A leucine near the target's N-terminus offers an oily patch among polar and acidic neighbours, and the starting nanobody gathers side chains from CDR1 and CDR3 around it. The target is a molybdopterin converting factor from Gammaproteobacteria, possibly a single domain of it. Every structure and binding effect here is computed, not measured.

Target: MNDDLANITLEANGALIDHLGETAEIAMGPPYTVERVRGVAAERWPAAVGLISQSACARGDALLADDDEVTDGETIVLVPPVSGG

Starting nanobody: QVQLQESGGGLVAAGGSLRLSCAASGNIDNILFVGWYRQAPGKERELVASITSRGNINYADSVKGRFTISRDNAKNTVYLAMASLKPEDTAVYYCAANVPVGDYLSDYAVPIDKYWGQGTQVTVSS

Numbering is sequential along each chain, with no antibody scheme. Residues belong to the nanobody unless marked as the target's. Each mutant is made from, and compared with, the working design, meaning the best so far.

What does P100R do in CDR3?

Result: Predicted affinity rises, and this becomes the working design. Proline rested against target L5, whereas the longer, polar arginine hydrogen bonds to target N2. L32 also gains contact with that asparagine, so a better hold on the N-terminal loop may explain the gain.

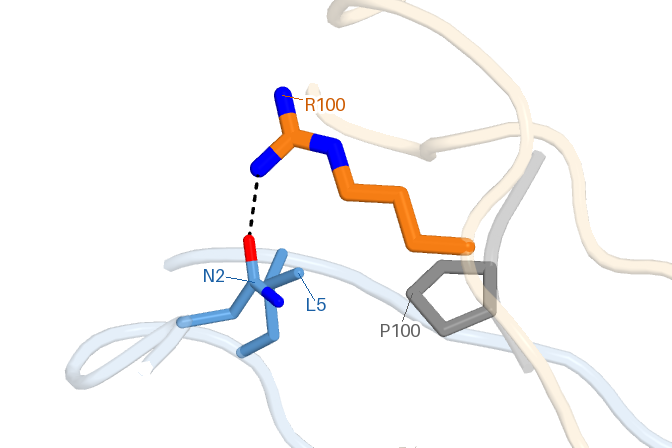
P100R beside target N2 and L5, with the old side chain gray, the new one orange and target residues blue. Dashes in these pictures mark polar contacts in a single prediction; the text goes by what most predictions agree on, which may be fewer bonds.

How do D107L and V110M fare together in CDR3?

Result: The mutant underperforms badly in silico and is dropped. D107 sat near the like-charged target E43, while V110 touched target L5 and A27 and paired backbones with the latter. The mutant cannot be placed reliably, leaving the cause open.

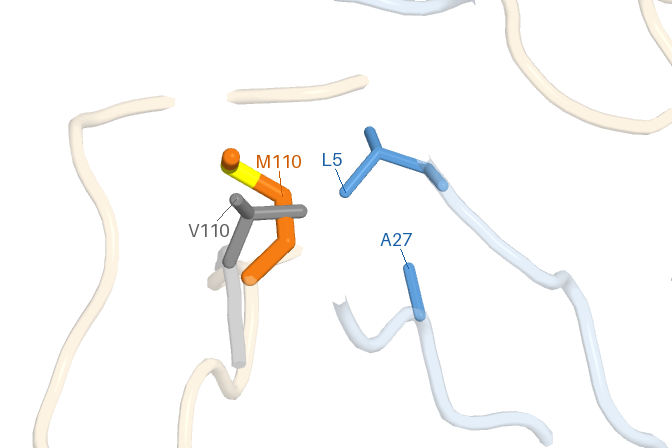
V110M with target L5 and A27.

What follows from N58K in CDR2 with Y104E in CDR3?

Result: Predicted affinity falls sharply, so neither is kept. N58 hydrogen bonded to the target G73 backbone, and Y104 bonded to target D4 while covering target L5. No dependable pose emerges, though glutamate plausibly suits that acidic and oily spot poorly.

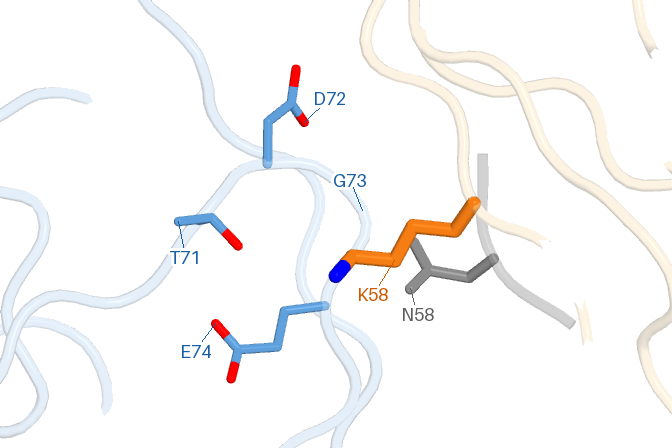
N58K near target D72 and G73.

What about F33K in CDR1 with R54L in CDR2?

Result: This pair outperforms the working design in silico and is carried forward. Lysine keeps phenylalanine's contact with target N7, adding a hydrogen bond to target T9 and a salt bridge to target E25. Leucine gives up arginine's bond to the target L5 backbone but lies against target D3 as well as D72. Either mutation could contribute.

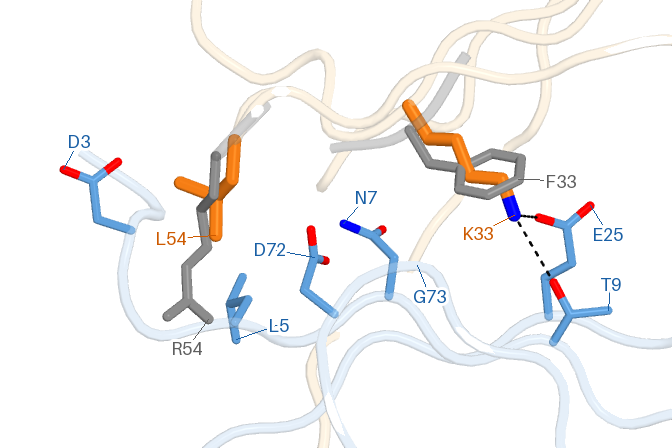
R54L and F33K among target D3, N7, T9, E25 and D72.

How does Y108M in CDR3 compare?

Result: Predicted affinity is essentially unchanged, and tyrosine stays. Methionine loses the ring's packing against target R36 and V40, but retains the backbone pairing with target G29 and adds a backbone hydrogen bond to target R36. The ring appears dispensable.

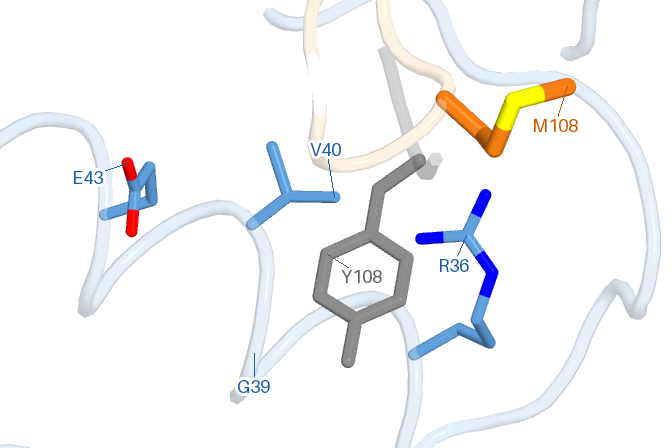
Y108M beside target R36 and V40.

What happens with L54N in CDR2?

Result: Predicted affinity drops steeply, and leucine stays. It lay against target D3 and D72, and the similarly sized but polar asparagine yields no trustworthy pose. Nonpolar packing seems to matter here despite the acidic neighbours.

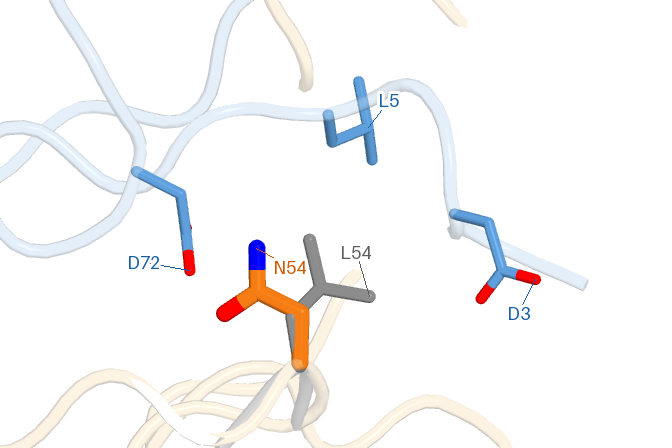
L54N laid onto the earlier design's pose, with target D3, L5 and D72.

Where do Y104D and I112V, both in CDR3, lead?

Result: The mutant heavily underperforms in silico and is set aside. Tyrosine touched target L5 and G29, but aspartate makes no lasting contact. Valine shifts position 112 from target E25 to target A27. Losing the ring is a plausible cause, although it is not tested alone.

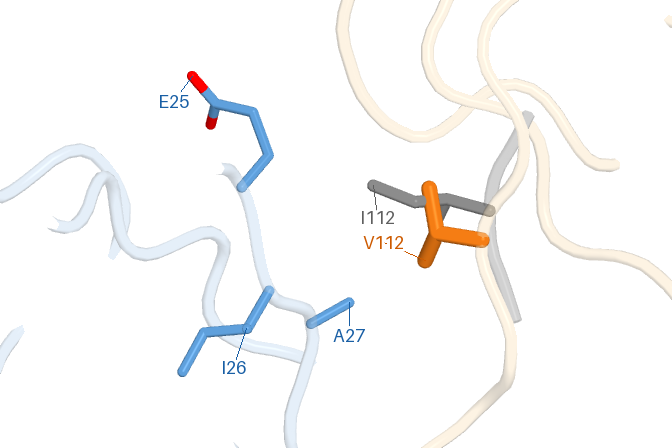
I112V along target E25, I26 and A27.

What comes of L32H in CDR1 with S106Q in CDR3?

Result: A large fall in predicted affinity leaves the working design as it is. L32 nestled against target N2 and L5, its backbone bonding to target N7, while S106 hydrogen bonded to target E43. The mutant's placement is too uncertain to show which change matters.

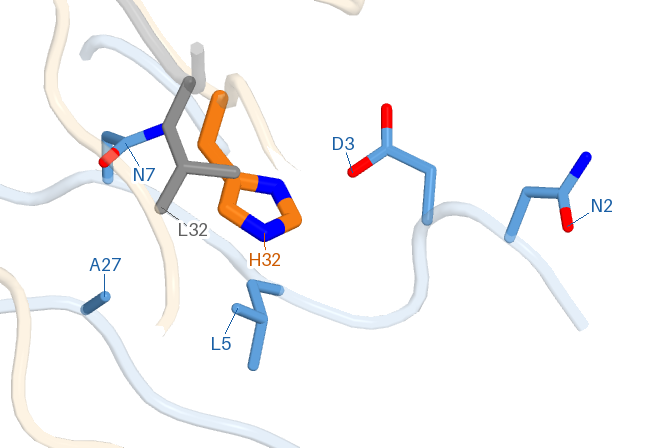
L32H near target N2, L5 and N7.

How does S53R in CDR2 combine with Y108N in CDR3?

Result: Predicted affinity rises, and both join the working design. Serine had no stable contact, whereas arginine reaches target N2 and forms a salt bridge with target D3. N108 leaves target R36 and V40, keeps the backbone pairing with target G29 and hydrogen bonds to the target P30 backbone. Y104 also gains bonds to target M1 and D4. The credit cannot be divided between the mutations.

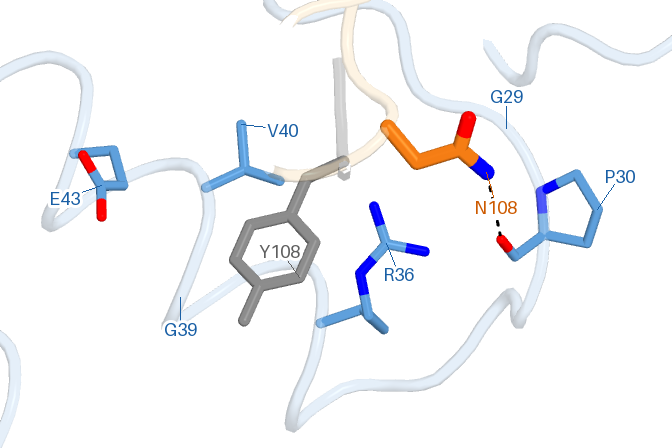
Y108N with target G29, P30, R36 and V40.

What is the effect of L32Y in CDR1 with R53M in CDR2?

Result: In silico, the pair underperforms by a wide margin and is discarded. Both original residues touched target N2, with L32 also against target L5 and R53 bridging to target D3. Tyrosine adds bulk and methionine removes a charge, but no credible pose is available to tell the effects apart.

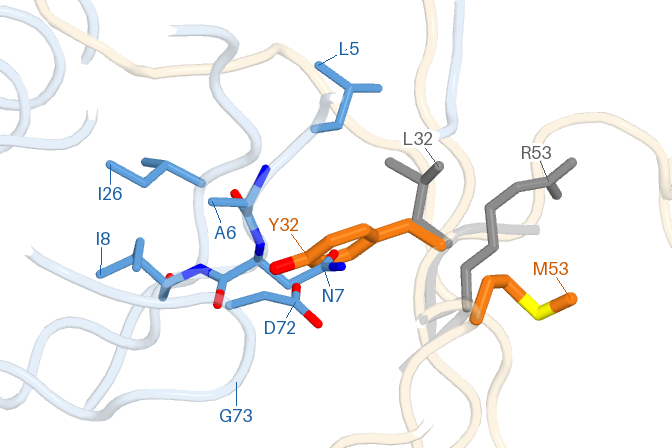
L32Y and R53M laid onto the earlier design's pose, near target L5, N7 and D72.

How do T52V in CDR2 and D107N in CDR3 perform?

Result: Predicted affinity falls a long way, and neither is adopted. Valine lacks the hydroxyl that bonded to target D72, and N56 loses a bond to the same residue. N107 gains hydrogen bonds to target G39 and E43, so the disruption around target D72 is the likelier cause, though unproven.

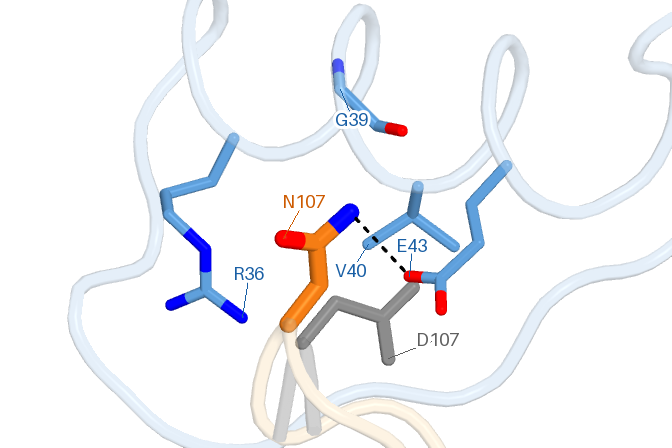
D107N beside target R36, G39 and E43.

What do L54R and N58H do in CDR2?

Result: They underperform severely in silico and are left behind. Leucine's packing against target D3 and D72 and asparagine's bond to the target G73 backbone give way to an unresolved pose. Arginine was accommodated at 54 in the starting design, so histidine or the changed surroundings may share responsibility.

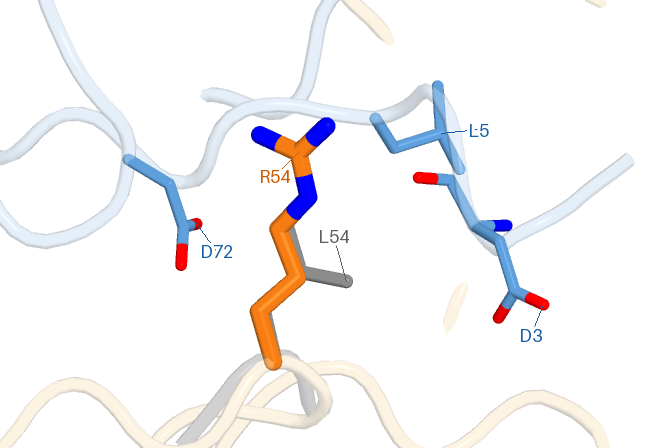
L54R laid onto the earlier design's pose, with target D3, L5 and D72.

What if K33F and R100P restore the starting residues in CDR1 and CDR3?

Result: Predicted affinity falls sharply, so K33 and R100 remain. Phenylalanine still touches target N7 but cannot bond to target T9 or E25. Proline returns to target L5, and positions 29, 30, 32 and 100 all lose hold of target N2. Both sets of lost contacts may count.

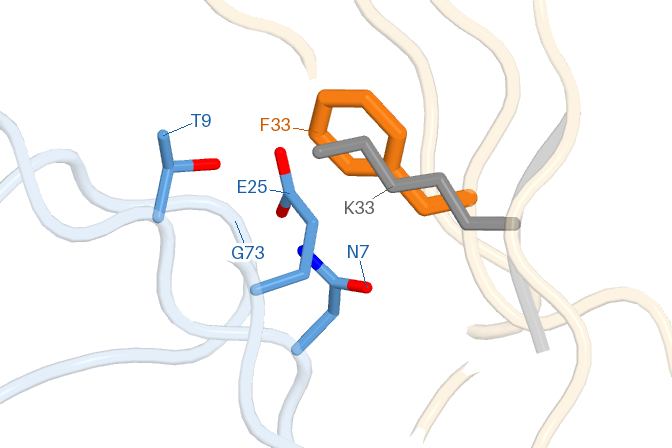
K33F with target N7, T9 and E25.

How does L54Y fare in CDR2?

Result: This mutant greatly underperforms in silico and is not retained. Tyrosine keeps leucine's contacts and adds hydrogen bonds to the backbone of target D3 and L5. However, D29, N30 and L32 all lose target N2, suggesting that the larger ring displaces the target's N-terminal loop.

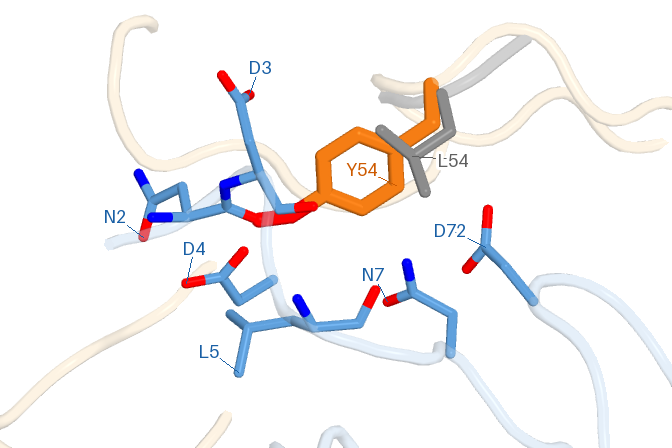
L54Y among target N2, D3, L5 and D72.

What does N30H change in CDR1?

Result: Predicted affinity falls, and asparagine is kept. Its amide hydrogen bonded to target N2, which histidine only grazes. The ring probably cannot reproduce that bond's geometry.

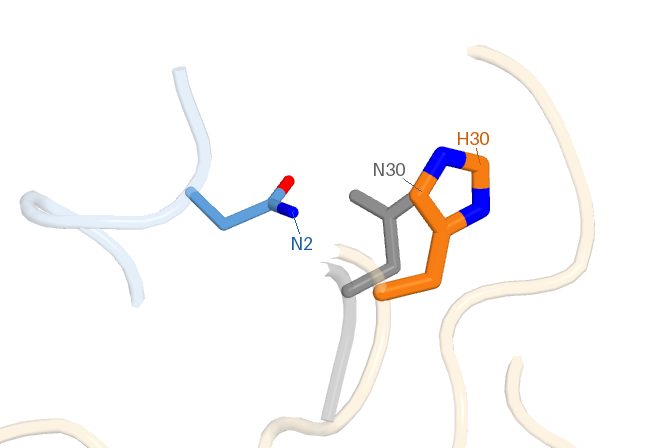
N30H beside target N2.

What follows from L32S in CDR1 with R53T in CDR2?

Result: The loss in predicted affinity is large, and both are dropped. The shorter side chains may no longer reach target N2, D3 and L5 as leucine and arginine did between them, but the model settles on no pose that could confirm this.

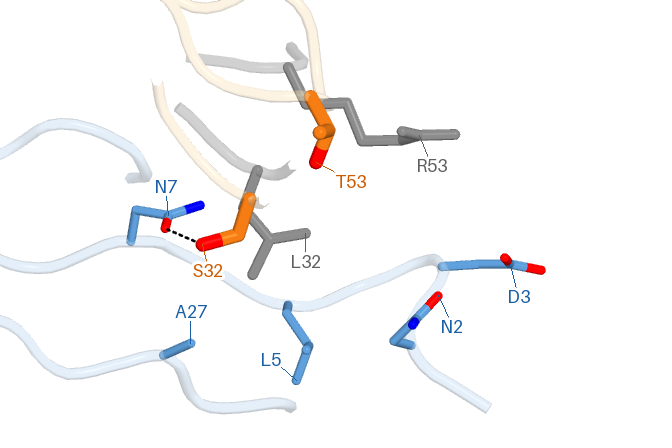
L32S and R53T near target N2, D3 and L5.

What does L32F do by itself in CDR1?

Result: It underperforms strongly in silico, so leucine remains. Phenylalanine touches target L5 and A27 but loses leucine's contact with target N2 and the backbone bond to target N7. Since both residues are hydrophobic, shape seems to be the deciding factor.

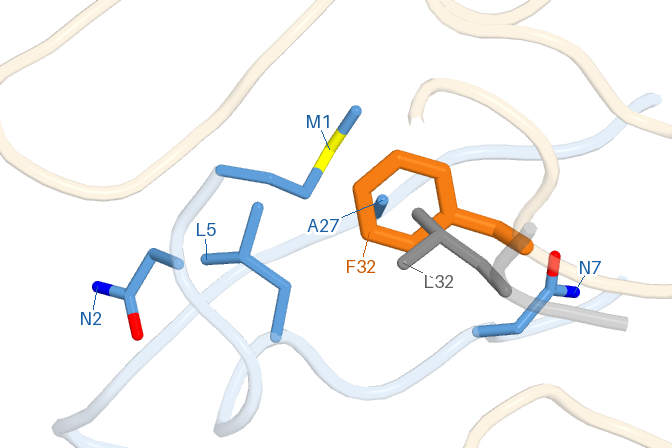
L32F with target N2, L5, N7 and A27.

And R53F in CDR2?

Result: Predicted affinity holds about level, and arginine stays. Phenylalanine gives up the salt bridge to target D3 yet lies against both target N2 and D3. Covering this loop may matter more than carrying a charge.

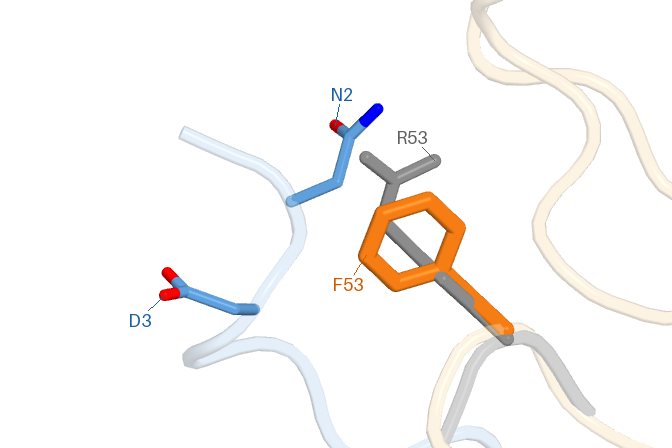
R53F beside target N2 and D3.

The best design overall carries F33K, S53R, R54L, P100R and Y108N. It far outperforms the starting nanobody in silico, and its interface is predicted with confidence.

Final nanobody: QVQLQESGGGLVAAGGSLRLSCAASGNIDNILKVGWYRQAPGKERELVASITRLGNINYADSVKGRFTISRDNAKNTVYLAMASLKPEDTAVYYCAANVRVGDYLSDNAVPIDKYWGQGTQVTVSS

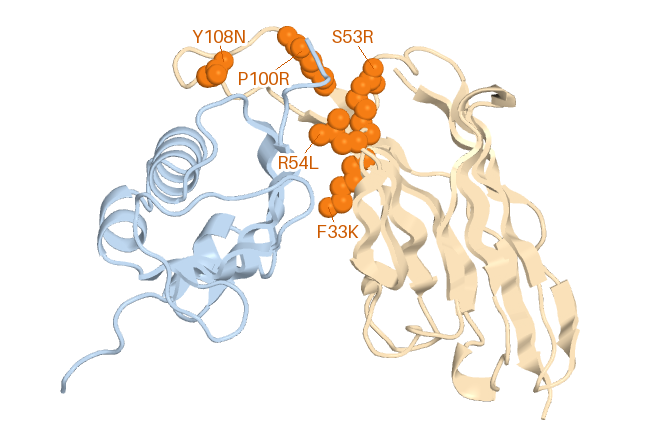
The final complex, with the target pale blue, the nanobody pale orange and side chains that differ from the start as orange spheres.

The predictions favor a close hold on the target's N-terminal loop. That means hydrogen bonds from N30 and R100 to target N2, leucine at 32 and tyrosine at 104 against target L5, and leucine at 54 between target D3 and D72. Position 53 accepts either arginine or phenylalanine over target N2 and D3.

Elsewhere, the favored design uses lysine at 33 to reach target T9 and E25, and the small polar T52, N56 and N58 to bond with target D72 and G73. Positions 108 and 110 pair backbones with target G29 and A27, and the side chain at 108 can vary.

The models argue against phenylalanine at 32, histidine at 30, and asparagine or tyrosine at 54. Acidic residues at 104 also look unfavorable, though they appear only in double mutants. Above all, avoid gaining local contacts at the expense of those with target N2.